# Edits to a nanobody against a ferritin-like protein

The target is a ferritin-like domain-containing protein from a Marinimicrobia bacterium, and the binder is a nanobody. The surface it covers is mostly helical: two helices present a mixture of greasy side chains, arginines and glutamines, and loops near both ends of the target chain frame them. All structures here are computed, and so are all outcomes: each effect is a score that a structure prediction model gives the interface, and no experiment has confirmed any of them.

Target sequence: MSNTNAPTVYTAADATGDYRDMLLRLMTRQLYAETATAEVFGRSIGVAPTWREKHLAAEFALEEAQHSQILCNLLTDLGEDPENLIANRPPAASFWSVDLDN

Starting binder sequence: EVQLVESGGGLVQAGGSLRLSCAASGFSIRLSLLTWYRQAPGKEREWVAAILGESNTDYADSVKGRFTISRDNSKNTVYLQMNSLKPEDTAVYYCNVYRLSLDEPAKDYWGQGTQVTVSS

Folding the sequences together gives this model.
């Protein structure tokens, strides 16, 4: 019942004001974490001791990269430049330890 | 099918605490933007707390320091711990999930709402 009559309240394209600022903060922090995690799994391929572990690392790296692409698309809709954000990613302490260890 | 079920609302004295739950089924909440909104009678719905991923959170100024959003991946559930409740926190609280996908347009899902009433 509620789904058909509930207003579609917010998409990234419709966000304004304080809500938009919150989305930018959350999505940018998440992009930093997801791209960093993809890089960690990518680097681990070379050092993993068995082919099975190398294969799993590649699968996890791909999963994180796909999540990163979703965030890139949403940030682009909000008027950001995700490639520039990733290139200027801050030290991991601001985002990594919160998301990557969980 | 995607379902969101809120629970935990009720009547509480000012200064008291409540914990709201939003149980999701039909998808993993791991990479979804989950937002708690509230709507008081005669007012527009407003966001109060959001979480994206495990612990990437943000809060509206009016609840910062009093409310805590969290999640339990094993139960596919997100929580809102509300402390130091005030009469102005009285509202219907809604869980919203902004589901992220490469294959389909992003889409919001809403729970039915749970009433929180804070008496003086």
């Amino acid at each position: 019942m509620s789904n058909t009559n509930a207003p579609t309240v917010y998409t990234a394209a419709d966000a304004t004001g304080d809500y938009r600022d919150m989305l930018l903060r959350l999505m940018t922090r998440q992009l930093y974490a997801e791209t960093a995690t993809a890089e960690v799994f990518g680097r681990s391929i070379g050092v993993a001791p068995t082919w099975r572990e190398k294969h799993l690392a590649a699968e996890f790296a791909l999963e994180e990269a796909q999540h990163s692409q979703i965030l890139c698309n949403l940030l682009t809709d909000l008027g950001e430049d995700p490639e520039n954000l990733i290139a200027n990613r801050p030290p991991a302490a601001s985002f990594w330890s919160v998301d990557l260890d969980n | 099918e995607v379902q969101l079920v809120e629970s935990g609302g009720g009547l509480v004295q000012a200064g008291g605490s409540l914990r709201l739950s939003c149980a999701a089924s039909g998808f993993s909440i791991r990479l979804s933007l989950l937002t708690w909104y509230r709507q008081a009678p005669g007012k527009e719905r407003e966001w109060v707390a959001a979480i994206l991923g495990e612990s990437n959170t943000d809060y509206a100024d009016s609840v910062k320091g009093r409310f805590t959003i969290s999640r339990d991946n094993s139960k596919n559930t997100v929580y809102l711990q509300m402390n130091s409740l005030k009469p102005e926190d009285t509202a219907v609280y809604y869980c919203n999930v902004y589901r992220l996908s490469l294959d389909e347009p992003a889409k919001d899902y809403w729970g039915q709402g749970t009433q929180v009433t804070v008496s003086s």

Residues are numbered sequentially along each chain. In the starting model, the binder's CDR1 sits near the target's H67 and L23, with L31 and L33 supplying nonpolar contacts and R30 pairing with E63. CDR2 lies along the helix that carries M22, R25, L26, R29 and Q30. There L52 makes nonpolar contacts, N56 forms several hydrogen bonds, and D58 forms a salt bridge with R25. Framework residue W47 rests against Y19 and M22. CDR3 reaches the second helix through L100 and L102, which meet I70 and its neighbors, while Y98 and D108 lie near the target's N-terminal loop.

Step 1. The edit is D58T, in CDR2. D58 touches M22 and L26 and forms a salt bridge with R25. Introducing D58T into the binder is predicted to decrease its affinity for the target by a large margin, so the starting design remains the best design so far. T58 still touches M22 and L26 and makes a hydrogen bond to R25. What is missing is the negative charge, and losing the ionic pairing with an arginine is the likely reason.

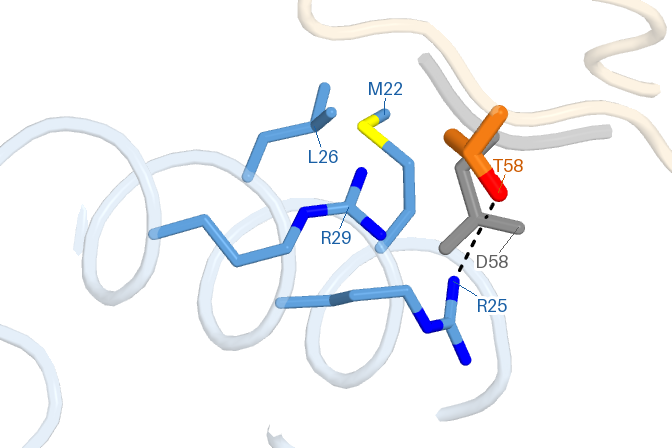
Close-up of D58T, with the old side chain in gray, the new one in orange and target residues M22, R25, L26 and R29 in blue. In every panel, a dashed line is a polar contact in that particular model; the text goes by what most predictions agree on, which may be fewer bonds.

Step 2. The edits are L31N in CDR1 and A50Y in CDR2. L31 lies against H67, and the small A50 sits against M22. In terms of binding the target, L31N/A50Y presumably makes the binder far inferior to the best design so far, which is kept. The model finds no reliable placement for the variant, so there are no new contacts to read. Asparagine gives up nonpolar contact and tyrosine brings much more bulk; either could be responsible, and the pair does not separate them.

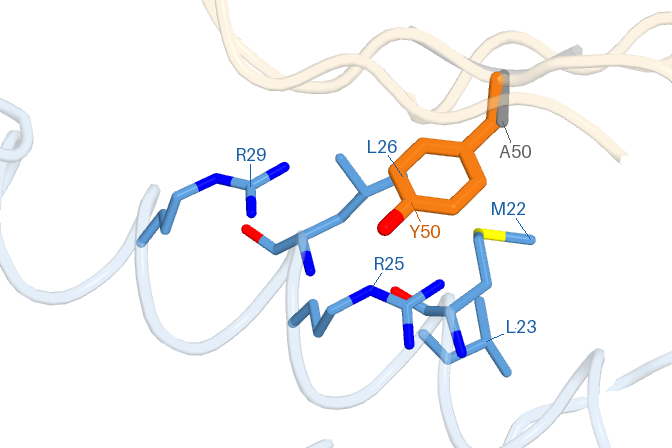
Close-up of A50Y, the variant laid onto the earlier design's pose, with target residues M22, L23, R25, L26 and R29.

Step 3. The edits are L33R in CDR1 and S55G in CDR2. L33 touches L23, and the side chain of S55 hydrogen-bonds to the backbone of V98. The L33R/S55G variant was built from the best design so far; toward the target, it is predicted to be much the weaker binder, and neither edit is kept. Its predicted pose is not trustworthy. A charged arginine among nonpolar target residues is a plausible cause, but glycine also removes a hydrogen bond, so the blame stays shared.

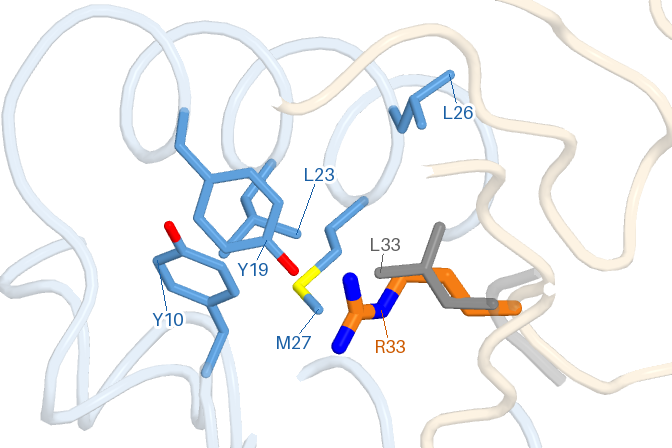
Close-up of L33R, the variant laid onto the earlier design's pose, with target residues Y10, Y19, L23, L26 and M27.

Step 4. The edits are S55R and D58E, both in CDR2. S55 holds the backbone of V98 through its side chain, and D58 pairs with R25 while touching M22 and L26. Adding S55R/D58E to the binder should make binding tighter, by the model's estimate, and both edits are carried forward. R55 now hydrogen-bonds to the backbone of S97, and E58 forms salt bridges with both R25 and R29. The longer acid probably helps by engaging two arginines, though the contribution of R55 is not isolated.

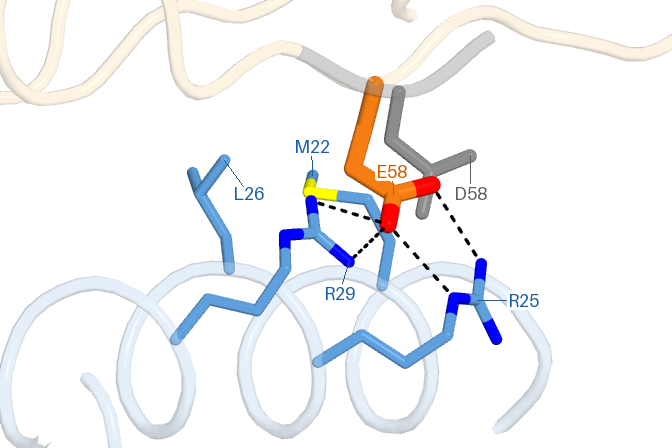
Close-up of D58E, with target residues M22, R25, L26 and R29.

Step 5. The edits are L52D in CDR2 and L100E in CDR3. L52 covers L26, M27 and Q30 on one helix; L100 meets I70 and L74 on the other. Introducing L52D/L100E into the binder is predicted to decrease its affinity for the target severely, and the best design so far stands. The model no longer places the binder with confidence. Both edits put an acid where a leucine had nonpolar neighbors, which likely costs binding, but how much each contributes is unknown.

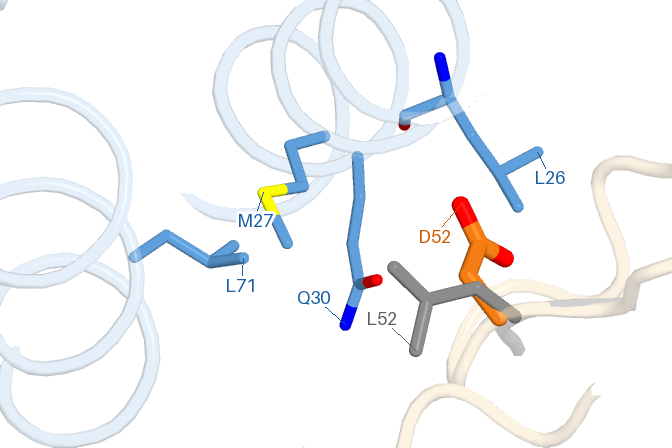
Close-up of L52D, with target residues L26, M27, Q30 and L71.

Step 6. The edits are E58Q in CDR2 and L102V in CDR3. E58 bridges R25 and R29 and also touches M22 and L26; L102 lies against Q66, Q69 and I70. In terms of binding the target, E58Q/L102V presumably makes the binder far inferior to the best design so far, and both edits are dropped. No dependable pose emerges. Glutamine is close to glutamate in size but uncharged, so loss of the salt bridges is the likelier explanation, with the shorter valine a possible contributor.

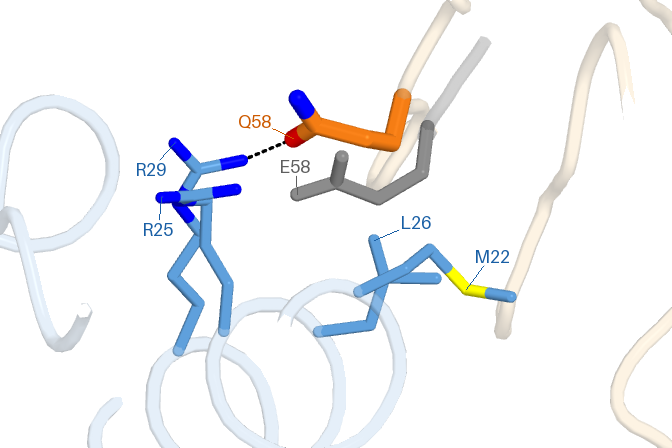
Close-up of E58Q, with target residues M22, R25, L26 and R29.

Step 7. The edit is L33E, in CDR1. In the current model L33 makes only light contact with Y19, L23, L26 and M27. The L33E variant was built from the best design so far; toward the target, it is predicted to be by far the weaker binder, and L33 stays. The model cannot settle the variant's position. Light as the leucine's contacts are, its surroundings are largely nonpolar, and a negative charge is probably unwelcome there.

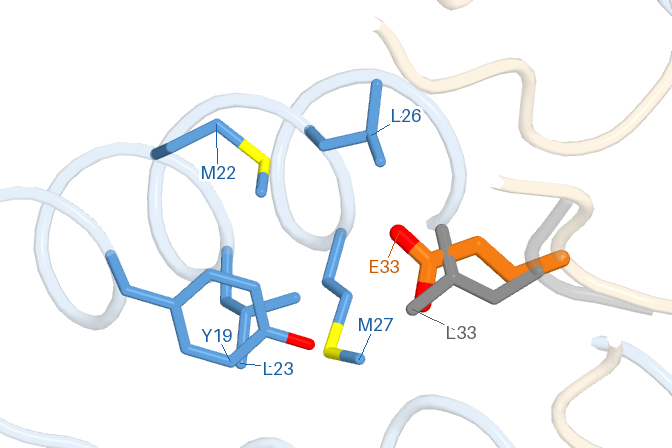
Close-up of L33E, the variant laid onto the earlier design's pose, with target residues Y19, M22, L23, L26 and M27.

Step 8. The edits are L33Y in CDR1 and L52W in CDR2. L33 lightly touches Y19, L23, L26 and M27, while L52 rests more firmly on L26, M27 and Q30. Adding L33Y/L52W to the binder should make binding much weaker, according to the model, and both leucines are retained. Again there is no pose to rely on. The new side chains are aromatic, so lack of nonpolar surface is not an obvious fault; their extra bulk may be, though the pair leaves open which one matters.

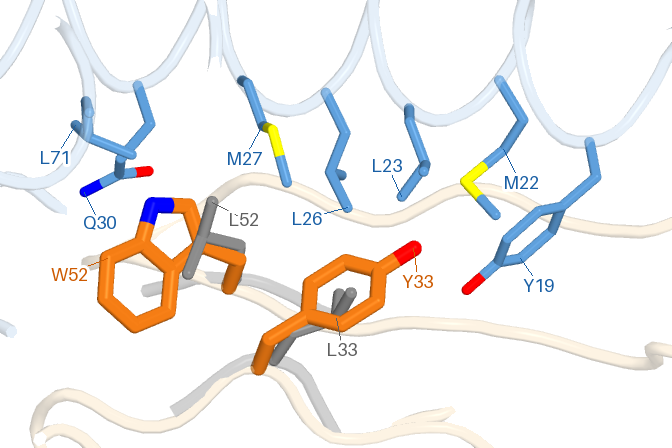
Close-up of L33Y and L52W, the variant laid onto the earlier design's pose, with target residues Y19, M22, L23, L26, M27, Q30 and L71.

Step 9. The edits are R55W and E58Y, in CDR2. R55 hydrogen-bonds to the backbone of S97, and E58 holds R25 and R29 through salt bridges. Introducing R55W/E58Y into the binder is predicted to decrease its affinity for the target heavily, so R55 and E58 remain. The variant's placement is unreliable. Tyrosine at 58 has no negative charge to offer the two arginines, a likely reason for the loss, but the effect of tryptophan at 55 cannot be told apart from it.

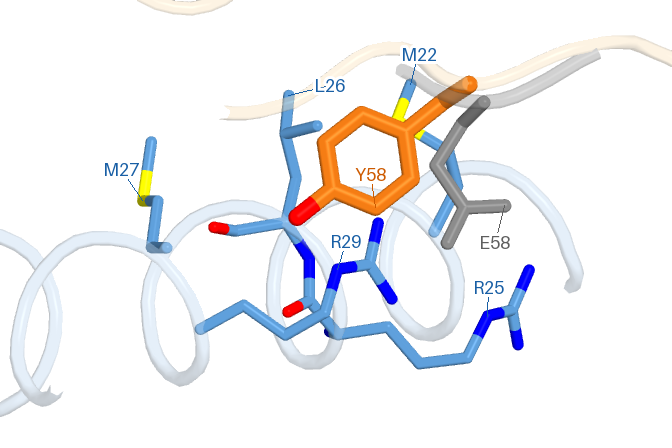
Close-up of E58Y, the variant laid onto the earlier design's pose, with target residues M22, R25, L26, M27 and R29.

Step 10. The edit is N56Y, in CDR2. N56 is well occupied: its side chain hydrogen-bonds to the backbone of L26 and to R29 and Q30, and it touches L26 and V98. In terms of binding the target, N56Y presumably makes the binder far inferior to the best design so far, and the asparagine is kept. The prediction gives no firm pose. Tyrosine is much larger and lacks the amide group, so it probably cannot replace this compact set of polar contacts.

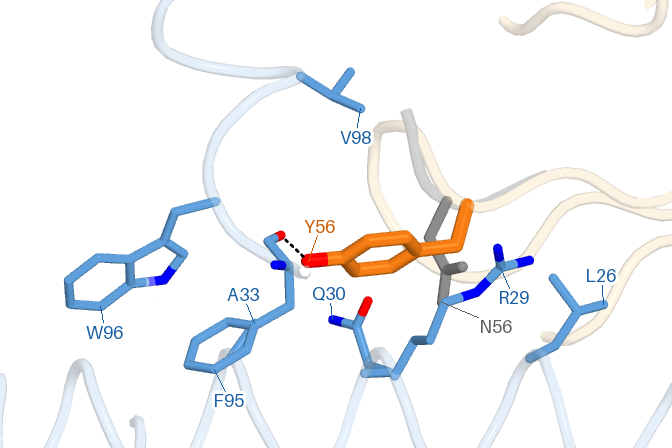
Close-up of N56Y, with target residues L26, R29, Q30, A33, F95, W96 and V98.

Step 11. The edits are N56T and T57S, neighbors in CDR2. N56 makes the hydrogen bonds just described, and the backbone of T57 hydrogen-bonds to R29. The N56T/T57S variant was built from the best design so far; toward the target, it is predicted to be the weaker binder, and it is set aside. T56 keeps a hydrogen bond to Q30 and gains one from its backbone to D99, but loses those to R29 and the L26 backbone. S57 keeps its backbone bond. The thinner polar network at 56 is the likely cause, though the edits were not tested apart.

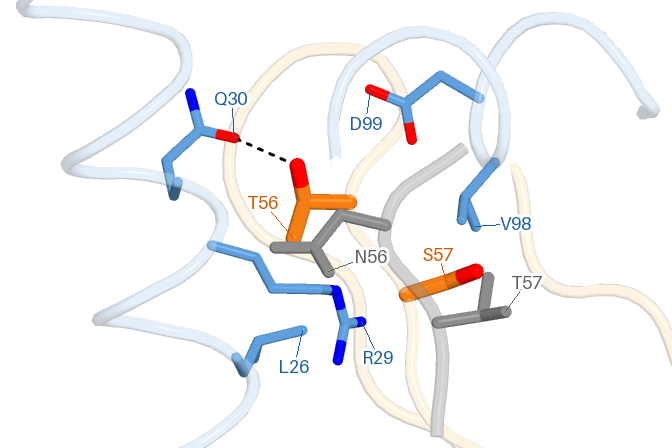
Close-up of N56T and T57S, with target residues L26, R29, Q30, V98 and D99.

Step 12. The edit is Y98F, in CDR3. Y98 is only loosely in contact with T11 and A12. Adding Y98F to the binder should make binding no different, as the model sees it, and the best design so far keeps its tyrosine. F98 lies against Y10 instead. The two side chains differ only by a hydroxyl, which evidently counts for little in this model.

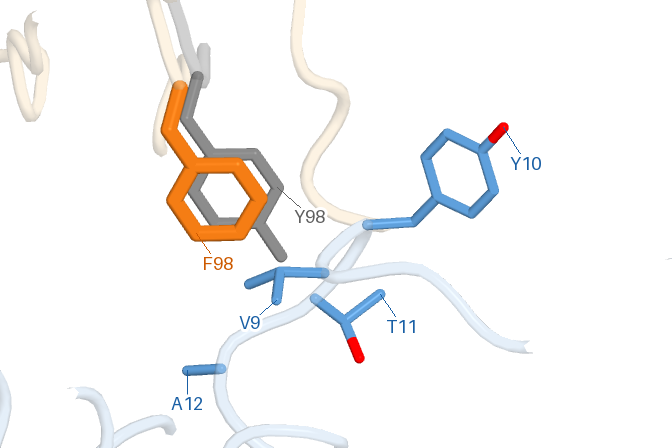
Close-up of Y98F, with target residues V9, Y10, T11 and A12.

Step 13. The edits are N56H in CDR2 and K107N in CDR3. N56 hydrogen-bonds to the L26 backbone, R29 and Q30, whereas K107 has no lasting contact with the target. Introducing N56H/K107N into the binder is predicted to decrease its affinity for the target greatly, and neither edit is retained. The model offers no pose worth interpreting. Since N56 has far more contacts to lose, the bulkier histidine ring is the likelier source of trouble, but this remains an inference from a paired change.

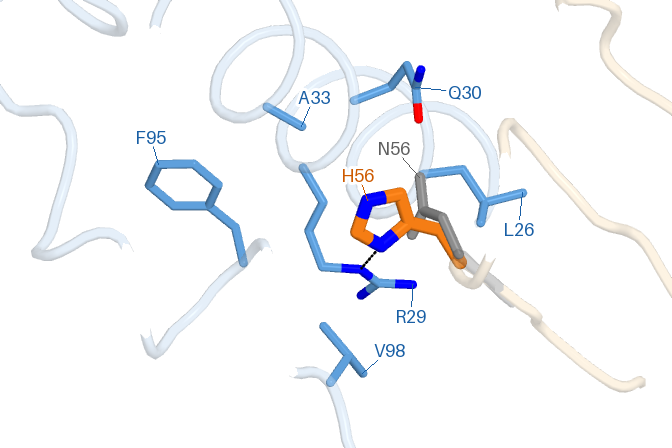
Close-up of N56H, with target residues L26, R29, Q30, A33, F95 and V98.

Step 14. The edit is L31I, in CDR1. L31 lies against H67. In terms of binding the target, L31I presumably makes the binder on par with the best design so far, which is left unchanged. I31 still meets H67. The pose shifts a little way from the old one, and Y37, Y98 and W110 pick up contacts with Y19, A12 and P7. Leucine and isoleucine are equally nonpolar and the same size, which fits the even result; the extra contacts bring no predicted gain.

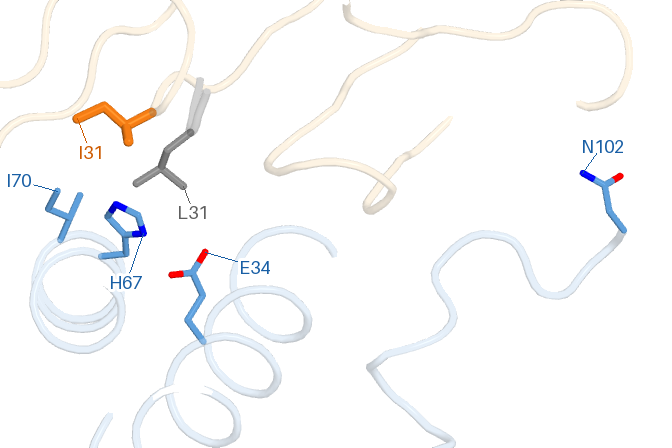
Close-up of L31I, with target residues E34, H67, I70 and N102.

Step 15. The edits are E58D in CDR2 and Y98L in CDR3. E58 forms salt bridges with R25 and R29; Y98 loosely touches T11 and A12. The E58D/Y98L variant was built from the best design so far; toward the target, it is predicted to be neither stronger nor weaker, and it is not carried forward. D58 keeps the salt bridge with R25 but not the one with R29, L98 sits loosely near Y10 and M27, and the pose shifts. The retained negative charge probably helps hold the level, though one edit may be offsetting the other.

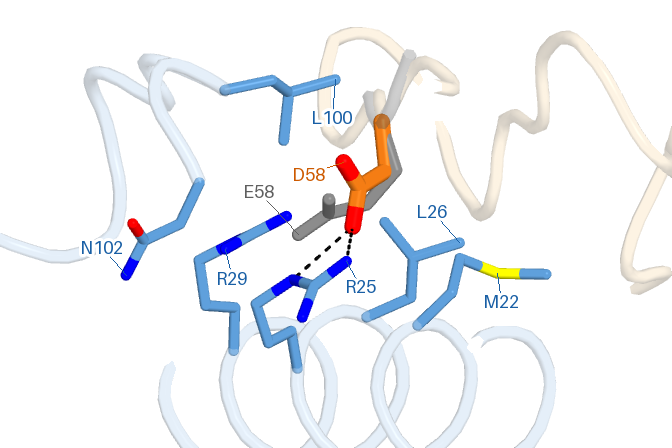
Close-up of E58D, with target residues M22, R25, L26, R29, L100 and N102.

Step 16. The edits are N56G and E58Q, both in CDR2. N56 supplies the hydrogen bonds to the L26 backbone, R29 and Q30, and E58 the salt bridges to R25 and R29. Adding N56G/E58Q to the binder should make binding far weaker, the model suggests, and both old residues stay. The predicted placement falls apart. Glycine has no side chain to bond with and glutamine has no charge, so two polar anchors are probably weakened together, in unknown proportion.

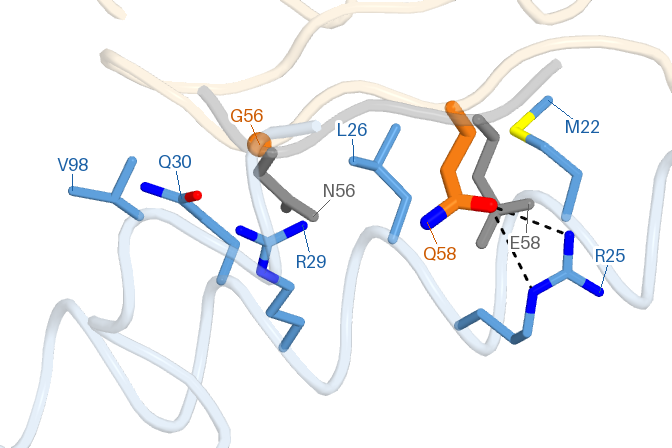
Close-up of N56G and E58Q, with target residues M22, R25, L26, R29, Q30 and V98.

Step 17. The edit is L31F, in CDR1. L31 touches H67 and little else. Introducing L31F into the binder is predicted to increase its affinity for the target, and F31 is carried forward. The phenylalanine meets H67, I70 and L71, and Y98 gains a side-chain hydrogen bond to the backbone of A12. The larger nonpolar ring likely helps by covering more of the greasy surface of this helix.

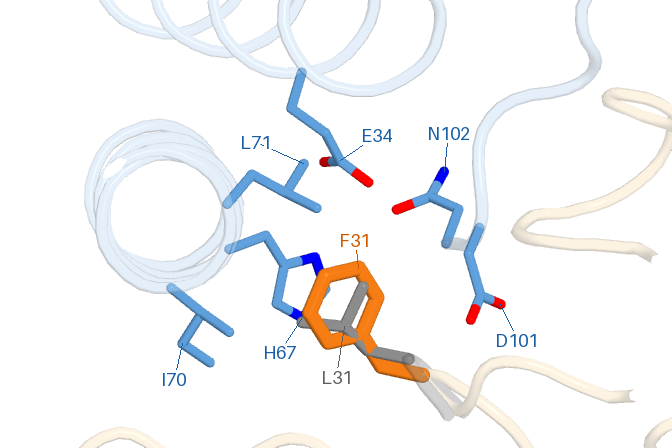
Close-up of L31F, with target residues E34, H67, I70, L71, D101 and N102.

Step 18. The edits are Y98L and D108Y, both in CDR3. Y98 touches T11 and hydrogen-bonds to the backbone of A12, while D108 is only loosely near T8, V9 and Y10. In terms of binding the target, Y98L/D108Y presumably makes the binder superior to the best design so far, and both edits are kept. L98 now lies against Y10. Y108 touches Y10 and D14 and shares a backbone-to-backbone hydrogen bond with T8; A106 forms another with Y10, and K107 reaches P7. The fuller contact with the N-terminal loop is the likely reason, but neither edit is credited alone.

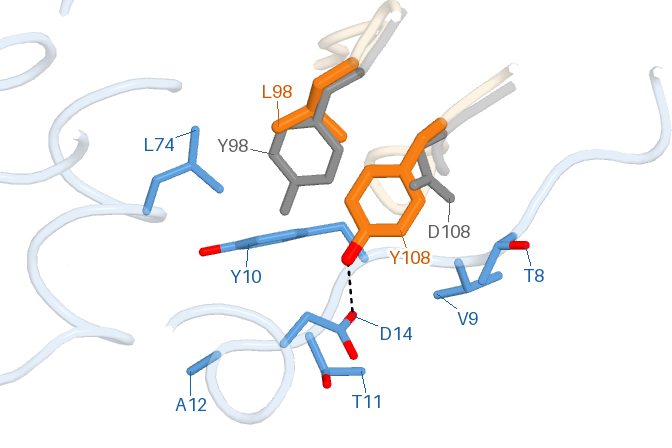
Close-up of Y98L and D108Y, with target residues T8, V9, Y10, T11, A12, D14 and L74.

The overall best is the design from step 18. It carries L31F, S55R, D58E, Y98L and D108Y, and it is predicted to bind far more strongly than the starting design, with a confidently modelled interface.

Final binder sequence: EVQLVESGGGLVQAGGSLRLSCAASGFSIRFSLLTWYRQAPGKEREWVAAILGERNTEYADSVKGRFTISRDNSKNTVYLQMNSLKPEDTAVYYCNVLRLSLDEPAKYYWGQGTQVTVSS

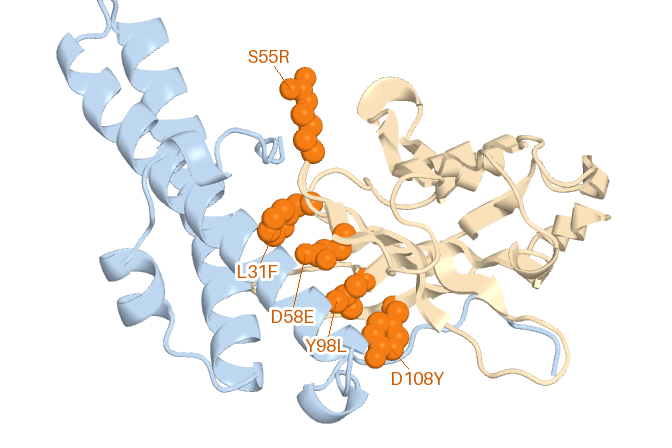
The whole final complex, with the target in pale blue, the binder in pale orange and the side chains that differ from the start as orange spheres.

What this target wants, as far as the predictions show, is a nonpolar footing on its two helices, secured by a few well-placed polar contacts. In CDR2, position 58 favors an acid facing R25 and R29. Threonine alone is predicted to cost a great deal, and the pairs containing glutamine or tyrosine there also fare badly. Glutamate reaches both arginines; aspartate appears tolerable, though it was retried only alongside another edit. Position 56 favors asparagine, whose side chain serves the L26 backbone, R29 and Q30. Tyrosine alone is predicted to be very harmful, and threonine, histidine and glycine all appear in losing pairs.

In CDR1, position 31 favors a nonpolar side chain, with the broad ring of phenylalanine predicted to be better than leucine or isoleucine against H67, I70 and L71. Position 33 favors leucine: glutamate alone is strongly disfavored, and arginine and tyrosine fail in company. Leucines at 52, 100 and 102 carry much of the remaining nonpolar contact. Acids at 52 and 100 are best avoided, as is needless bulk at 52, though those edits were tested only in pairs.

In CDR3, position 98 is forgiving, since losing the tyrosine's hydroxyl changes little. Leucine at 98 with tyrosine at 108 is favored as a combination that brings the loop onto P7, T8 and Y10. Position 55 accepts arginine in the winning designs, but its own share of the benefit remains unknown. One possible blemish persists: the binder's E54 lies close to the target's D99, where two like charges should repel, and no edit has tested that position.